# Ranked antibody variants against stage III sporulation protein D

The binder, an antibody Fv, covers a largely helical surface of stage III sporulation protein D from Eubacteriales. All structures here are generated by computer, and all effects on binding are predicted from them rather than measured.

Target sequence: MERWAYEYFRRCEIEERCKQEAEWLLDHPKDGVRKIAGEFCISKSQVHRDLHELKHIDDDLYIQCRNILRRHRRSR

Starting Fv sequence: VH: QVQLVQSGAEVKKPGASVKVSCKASGYTFDDYDMHWVRQAPGQGLEWMGRIYFDVGYAKYAPRLQDRVTMTRDTSTSTVYMELSSLRSEDTAVYYCARDDLNTLDYWGQGTTVTVSS VL: DVVMTQSPLSLPVTLGQPASISCKSSQSLLSAKGYNRLNWFQQRPGQSPRRLIYEGSNRGSGVPDRFSGSGSGTDFTLKISRVEAEDVGVYYCMQLLKSPYTFGQGTRLEIK

Predicted complex (target, then binder):
Amino acid sequence: MERWAYEYFRRCEIEERCKQEAEWLLDHPKDGVRKIAGEFCISKSQVHRDLHELKHIDDDLYIQCRNILRRHRRSR
Amino acid sequence: QVQLVQSGAEVKKPGASVKVSCKASGYTFDDYDMHWVRQAPGQGLEWMGRIYFDVGYAKYAPRLQDRVTMTRDTSTSTVYMELSSLRSEDTAVYYCARDDLNTLDYWGQGTTVTVSS
Amino acid sequence: DVVMTQSPLSLPVTLGQPASISCKSSQSLLSAKGYNRLNWFQQRPGQSPRRLIYEGSNRGSGVPDRFSGSGSGTDFTLKISRVEAEDVGVYYCMQLLKSPYTFGQGTRLEIK
């Protein structure tokens, strides 16, 4: 595999994972980071990093996810 | 009663820097992002950047990213925009505008920055 | 970058007549949830911009009902059913979906 093709493929996989976590949260707005981590079989720390990576991938998704998680903090 | 009150007009020479403030009141400052938008004389609106309320992160227009810095001070409910290496083309009115779910619902009164030699 | 194209750029209108302004984007402005991230602003002479329409069709608070927005995806329209003297100014569309956020060139509305 050419280095260019490997790097392109890897970036696509990372971006898709981040979007899938975001879309899960949009569909399950009462779920927290712990529930997302369980659903995707990754650590809570990785979920936090993935959701923050959205700022570089899709600003609108980041803003929506942030606002959902902020509502959880307010209701507590 | 949401208000965005900006600092006063500035006159600068080429190569200098300017820092414009935007003081917010009438809402929970830490819940809303802020945008900066500028308008050169007789021209349209140009988006400069967005500062996020939850992190010390800002996203800038690529044309300006090497020269612009946006910051927040939660203790004074104030957002700042600093533009360095000023050029005559930076002569404009600079606006802050509050973001509420991807709409700019309230705008500051504008700050005129004039860059002349 | 998402390019926003307004037409016409100059719009002389007789008082009481309708006005219509087109805004086209180079990319769809639909969010993941299906909301159009398209806004309309009015800037009266010497004033800050004022929000008229958000999400393509929703009027902002305090905006008269003679203003309406329509369209979806890439094609959007702002309509004023009966132009009044206070409507003189420049009208901008703006996309707020993808950074860098971008405005149309503006449409200058004047009473002839």
């Amino acid at each position: 595999m050419e280095r260019w093709a490997y790097e392109y493929f890897r970036r696509c996989e990372i971006e898709e994972r981040c979007k899938q976590e975001a879309e899960w949260l949009l569909d399950h707005p009462k779920d927290g980071v712990r529930k997302i981590a369980g659903e995707f079989c990754i650590s809570k720390s990785q979920v936090h990093r993935d959701l923050h990576e959205l700022k570089h991938i899709d600003d609108d998704l980041y803003i929506q996810c942030r606002n959902i998680l902020r509502r959880h903090r307010r209701s507590r | 009663q949401v208000q965005l009150v900006q600092s006063g007009a500035e006159v600068k020479k080429p190569g200098a820097s300017v820092k414009v403030s935007c003081k917010a009141s009438g809402y929970t400052f830490d819940d809303y992002d802020m945008h900066w938008v500028r308008q050169a004389p007789g021209q349209g609106l140009e988006w400069m950047g967005r500062i996020y309320f939850d992190v010390g992160y800002a996203k800038y227009a690529p044309r300006l990213q090497d020269r612009v810095t946006m910051t927040r001070d939660t203790s004074t409910s104030t957002v700042y925009m600093e533009l360095s290496s000023l050029r005559s083309e930076d002569t404009a009115v600079y606006y802050c505008a509050r973001d509420d779910l991807n709409t700019l619902d309230y705008w500051g009164q504008g700050t005129t920055v004039t860059v002349s030699s | 970058d998402v390019v926003m194209t307004q037409s016409p750029l100059s719009l002389p209108v007789t008082l009481g007549q309708p006005a219509s302004i087109s805004c086209k984007s180079s990319q769809s402005l639909l969010s993941a949830k299906g909301y159009n991230r398209l806004n309309w602003f009015q800037q009266r002479p010497g004033q800050s911009p004022r929000r008229l329409i958000y999400e393509g069709s929703n009027r902002g608070s305090g905006v008269p009902d003679r203003f309406s927005g329509s369209g979806s995806g890439t094609d959007f329209t702002l309509k004023i059913s009966r132009v009044e003297a206070e409507d003189v100014g420049v009208y901008y569309c703006m996309q707020l979906l993808k950074s860098p956020y971008t405005f149309g060139q503006g449409t200058r509305l004047e009473i002839k």

HC and LC mark the binder's heavy and light chains, each numbered sequentially. Every variant is compared with the reference, the best design up to that point. The first reference is the starting Fv, which has no reliable placement on the target.

## HC D54F + LC S99N

Under HC D54F + LC S99N, predicted binding is worse. An aromatic ring replaces a carboxylate in CDR-H2, and an amide replaces a hydroxyl in CDR-L3. Neither design docks convincingly, and the two effects cannot be separated.

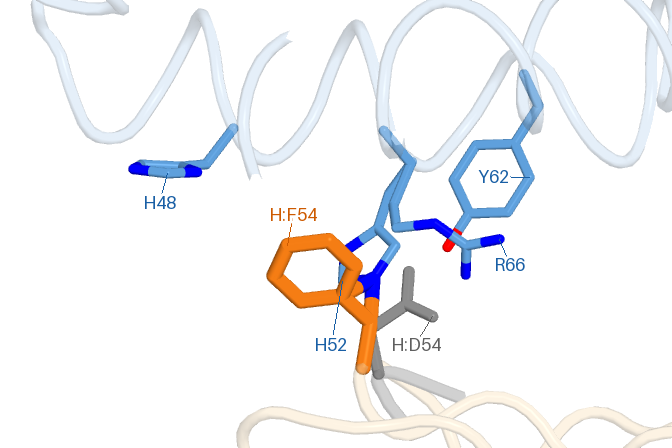
HC D54F is shown near target His48, His52, Tyr62 and Arg66 (blue), with the old binder overlaid on the new pose, the old side chain gray and the new one orange. Each close-up shows one of several predicted models, with close polar atoms joined by dashes; the text counts only contacts that most of the models share.

## HC D54V

Modeling suggests that HC D54V loosens binding relative to the reference. A small, branched hydrophobic side chain replaces the CDR-H2 acid, but the pose is too uncertain to identify a lost contact.

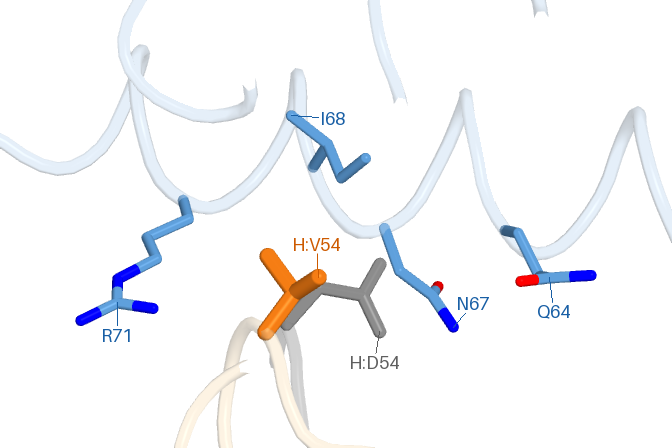
HC D54V is overlaid near target Gln64, Asn67, Ile68 and Arg71.

## HC D54Q

Should the binder carry HC D54Q, its affinity is expected to fall. Glutamine is polar but longer and uncharged. Although the pose stays unresolved, the losses with both valine and glutamine suggest that aspartate's charge or shape matters here.

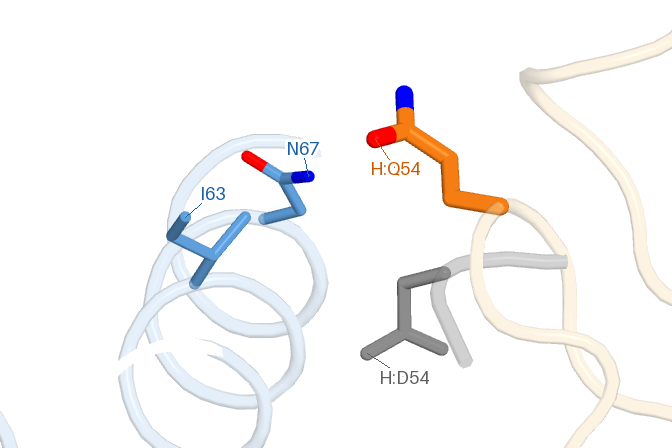
HC D54Q is overlaid near target Ile63 and Asn67.

## HC D31E + HC Y57Q

With HC D31E + HC Y57Q, the binder is predicted to hold the target less firmly. The pair lengthens an acid in CDR-H1 and removes a ring from CDR-H2. No dependable contacts indicate which change is responsible.

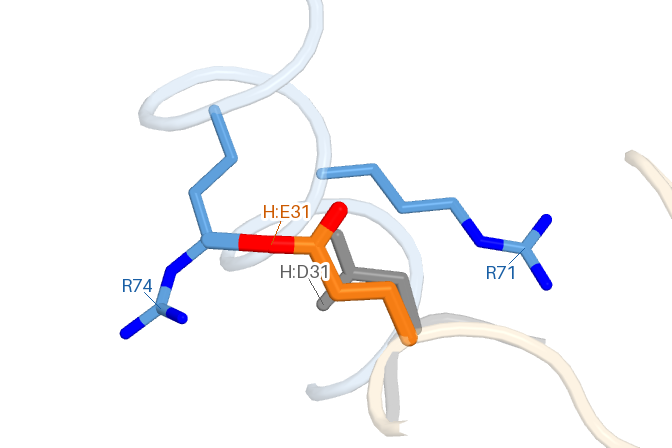
HC D31E is overlaid near target Arg71 and Arg74.

## HC K59D

Under HC K59D, computed binding is worse. This CDR-H2 position switches from a long positive side chain to a short negative one, and the complex remains too poorly defined to explain the loss.

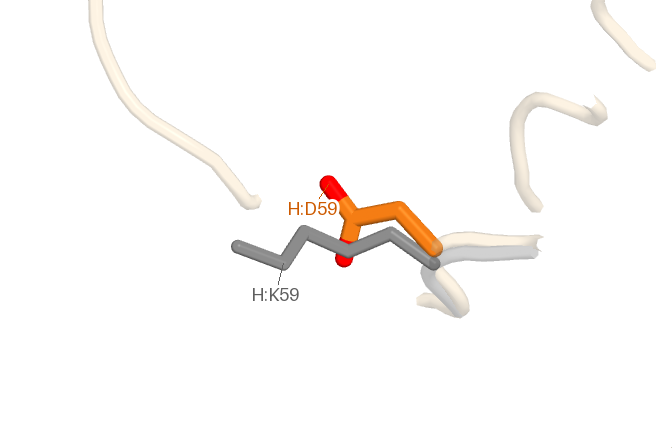
HC K59D is overlaid, with no target residue close enough to draw.

## HC K59S

Modeling suggests that HC K59S loosens binding. There is again no trustworthy pose. Since neutral serine also ranks below lysine, losing the lysine's charge or reach is a plausible cause in both variants.

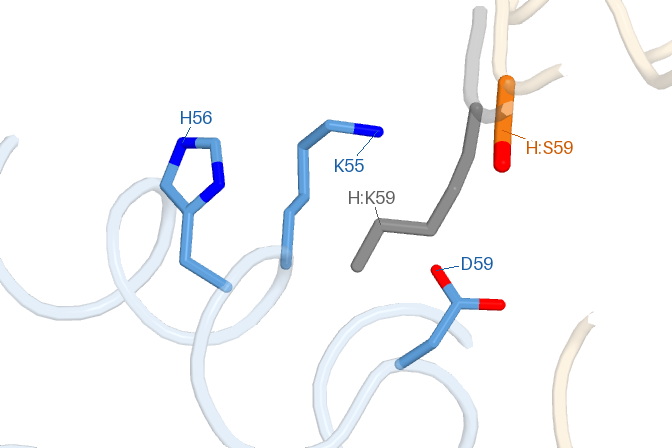
HC K59S is shown with target Lys55, His56 and Asp59.

## HC D33Y

Should the binder carry HC D33Y, its predicted affinity falls. A bulky phenol replaces a compact CDR-H1 acid. Either the added size or the missing charge could matter, and the unsettled pose cannot distinguish them.

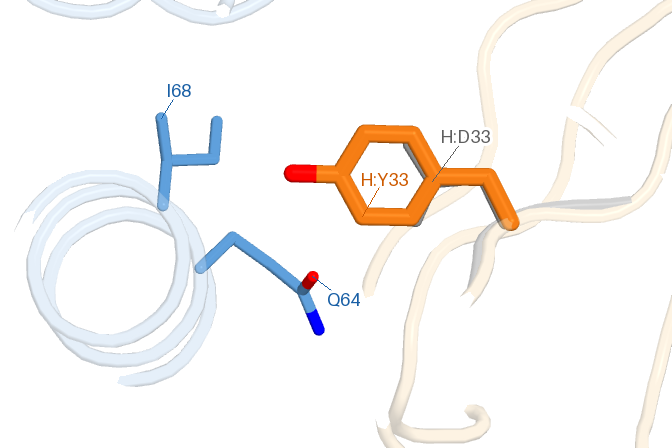
HC D33Y is overlaid near target Gln64 and Ile68.

## HC R50K + HC Y52N

With HC R50K + HC Y52N, the modeled hold on the target is weaker. CDR-H2 keeps a positive charge but trades an aromatic ring for a small amide. The docking is too doubtful to supply a reason, and the starting Fv remains the reference.

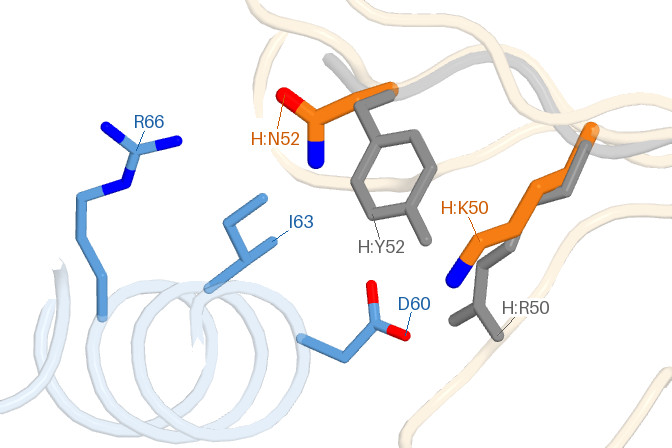
HC R50K + HC Y52N is overlaid near target Asp60, Ile63 and Arg66.

## LC K33D

Under LC K33D, predicted binding is far better. The Fv now takes a well-defined position, with LC Asp33 of CDR-L1 resting against target Ile68.

That contact alone hardly explains so large a gain. The target's helix carries Arg66, Arg70, Arg71 and Arg74, so exchanging lysine for aspartate may ease repulsion from a positive surface, even without forming a salt bridge. The shorter side chain may also fit more easily. This variant becomes the reference.

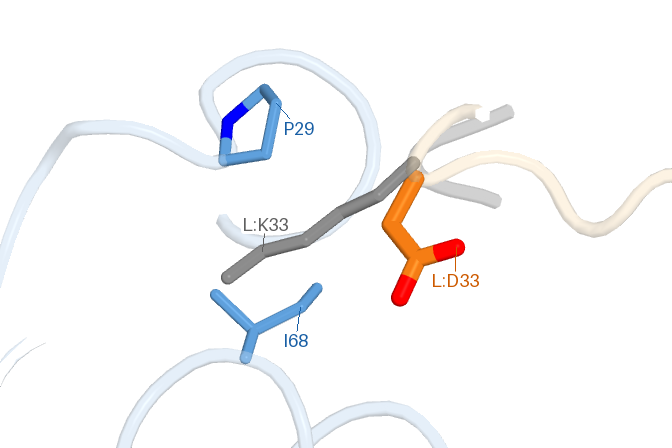
LC K33D is overlaid near target Pro29 and Ile68.

## LC R37W

The modeled complex suggests that LC R37W tightens binding. In the reference, LC Arg37 of CDR-L1 puts a positive charge close to target Arg71, whereas the neutral tryptophan only grazes Asn67 and Arg71. Elsewhere, HC Phe53 gains packing against target Arg70, and LC Asp33 against target Leu26 and Pro29.

Relief of charge repulsion, together with closer seating of the loops, probably matters more than the ring's own light contacts. The mutation is carried forward.

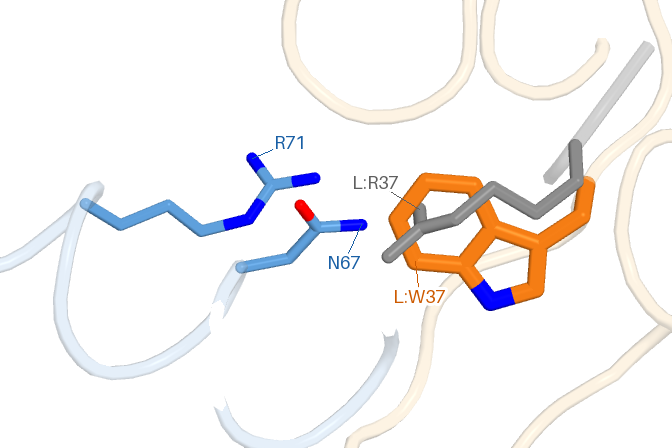
LC R37W is shown with target Asn67 and Arg71.

## HC L101D

Should the binder carry HC L101D, its affinity is expected to fall sharply. HC Leu101 in CDR-H3 nestles against target Asn67, Arg71 and Arg74, and with aspartate the Fv no longer docks reliably.

An acid might seem suited to these neighbors, but arginine also has a hydrocarbon stem that offers nonpolar packing. Leucine probably uses that surface, where a partly buried carboxylate would be costly. Leucine is retained.

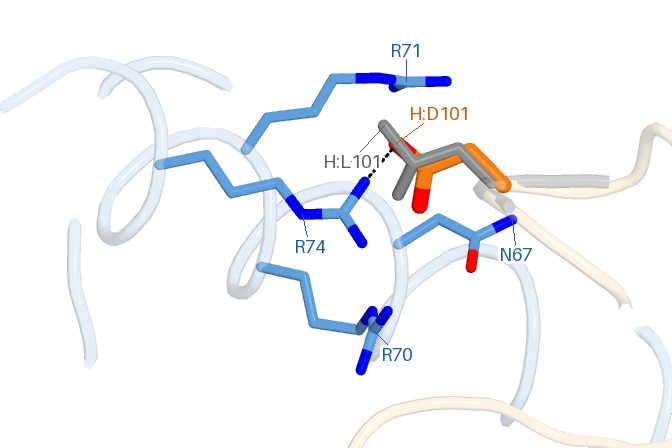
HC L101D is shown with target Asn67, Arg70, Arg71 and Arg74.

## HC Y32T

With HC Y32T, the binder is predicted to hold the target about as firmly. The CDR-H1 tyrosine only brushes target Arg70 and Arg74, and threonine makes no lasting contact. HC Asp54 gains a salt bridge to target Lys55 while losing its hydrogen bond to Tyr62 and salt bridge to Arg66. HC Phe53 also loses its packing against target Arg70.

The tyrosine appears peripheral, and the other shifts may roughly cancel. The reference is unchanged.

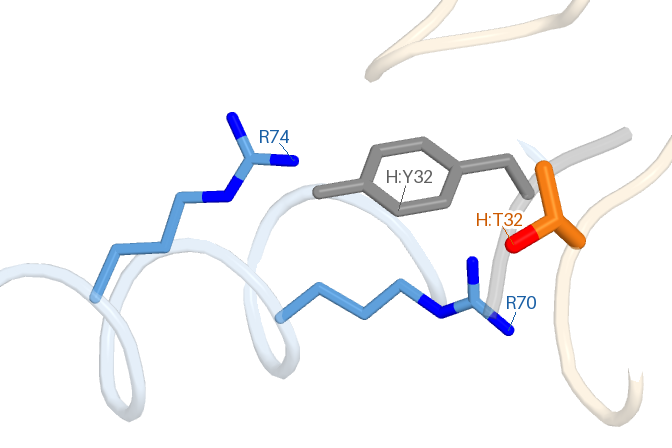
HC Y32T is shown with target Arg70 and Arg74.

## HC F53W

Under HC F53W, computed binding is essentially unaffected. The CDR-H2 phenylalanine lies against target Arg66 and Arg70, which the larger tryptophan only skims. HC Asp100 gains a salt bridge to target Arg70, while packing is lost between HC Tyr57 and target Lys55 and between HC Leu101 and target Arg74.

The new charge pair may offset the looser packing. Phenylalanine stays.

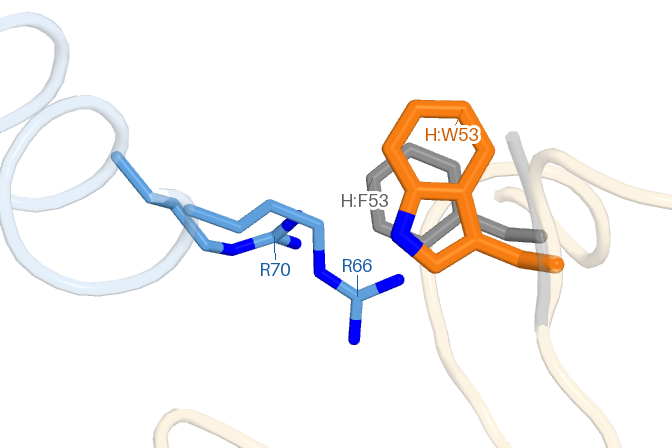
HC F53W is shown with target Arg66 and Arg70.

## LC Y35F

The modeled complex suggests that LC Y35F leaves binding about the same. Removing the hydroxyl from this CDR-L1 tyrosine removes a hydrogen bond to target Arg71, but the ring still leans on that arginine. The bond apparently adds little, perhaps because water can satisfy the same groups. The mutation is not kept.

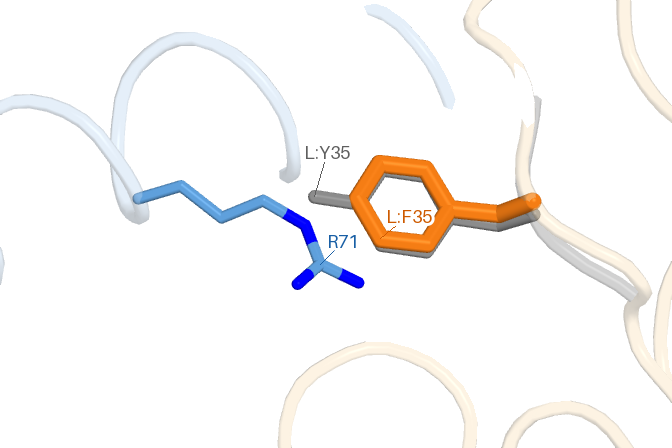
LC Y35F is shown with target Arg71.

## LC S31D

Should the binder carry LC S31D, its predicted affinity falls. The CDR-L1 serine makes glancing contact with target Gln64, while aspartate just reaches Arg71 without forming a salt bridge. LC Trp37 gains packing against target Ile63 and Gln64, and LC Asp33 loses its packing against target Leu26.

These mixed changes do not clearly explain the loss, though a second acid near LC Asp33 may disturb the loop. Serine is retained.

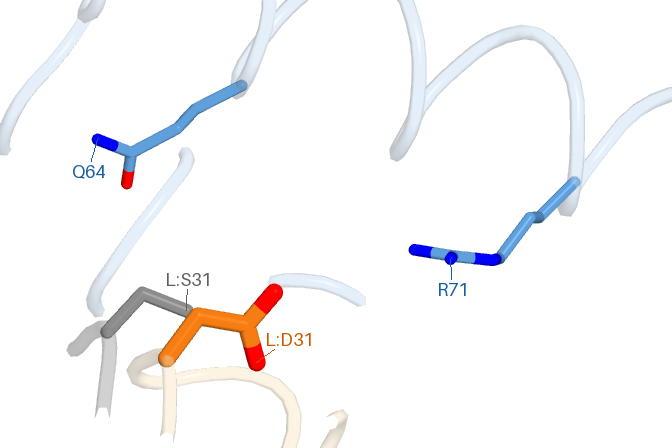
LC S31D is shown with target Gln64 and Arg71.

## HC V55D + LC L97F

With HC V55D + LC L97F, the binder is predicted to hold the target more firmly. In CDR-H2, valine's packing against target Lys55 gives way to a salt bridge from aspartate. In CDR-L3, leucine scarcely reaches target Asp60 and Gln64, whereas phenylalanine sits against Gln64.

HC Asp54 also pairs with target Lys55, giving up its bonds to Tyr62 and Arg66. HC Tyr52 and HC Tyr57 gain packing against target Lys55 and His56, respectively, and LC Asp33 loses its contact with target Leu26. Better charge pairing and fuller packing could each contribute, but neither mutation is tested alone. Both are carried forward.

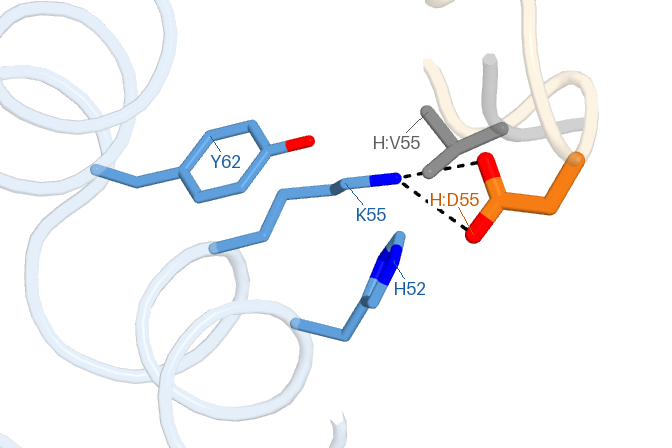
HC V55D is shown with target His52, Lys55 and Tyr62.

## LC K33D + LC R37W + HC V55D + LC L97F

The best design of the series combines these four mutations. Its predicted binding is far better than that of the starting Fv, and its interface is modeled with confidence.

Final Fv sequence: VH: QVQLVQSGAEVKKPGASVKVSCKASGYTFDDYDMHWVRQAPGQGLEWMGRIYFDDGYAKYAPRLQDRVTMTRDTSTSTVYMELSSLRSEDTAVYYCARDDLNTLDYWGQGTTVTVSS VL: DVVMTQSPLSLPVTLGQPASISCKSSQSLLSADGYNWLNWFQQRPGQSPRRLIYEGSNRGSGVPDRFSGSGSGTDFTLKISRVEAEDVGVYYCMQLFKSPYTFGQGTRLEIK

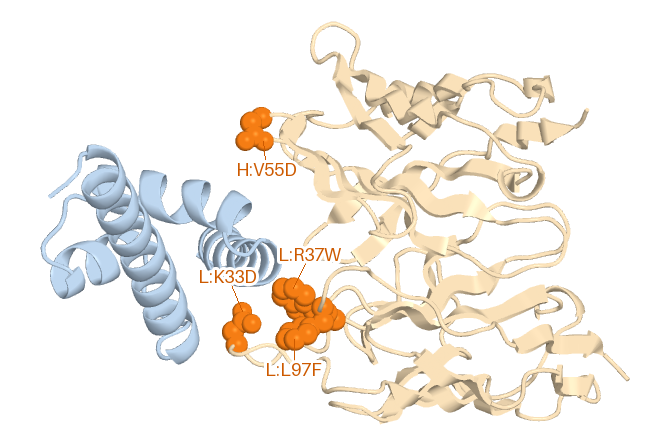
The whole final complex is shown with the target pale blue, the binder pale orange and the side chains that differ from the start as orange spheres.

## What this target wants from a binder

The predictions favor acids placed to meet the target's basic residues: HC Asp54 and HC Asp55 at Lys55, HC Asp33 at Arg66, HC Asp100 at Arg74, and LC Glu55 at Arg71. Target Asp59 takes the opposite partner, HC Lys59, and a hydrogen bond from HC Tyr52. Every replacement tried at HC positions 33, 54 and 59 ranks lower, although those comparisons lack reliable poses. HC Asp100 and LC Glu55 are supported by modeled contacts alone.

Among these charge pairs, the predictions favor nonpolar packing. HC Leu101 suits the target patch around Asn67, Arg70, Arg71 and Arg74. Aromatic rings at HC 53 and LC 35 lie against target arginines, with some freedom in ring type, while LC Trp37 and LC Phe97 cover the area around target Gln64. HC 32 tolerates losing its ring.

The predictions argue against positive side chains at LC 33 and LC 37, where aspartate and tryptophan respectively do better. They also argue against adding acids simply because arginines are nearby: aspartate lowers predicted binding at LC 31 and lowers it greatly at HC 101.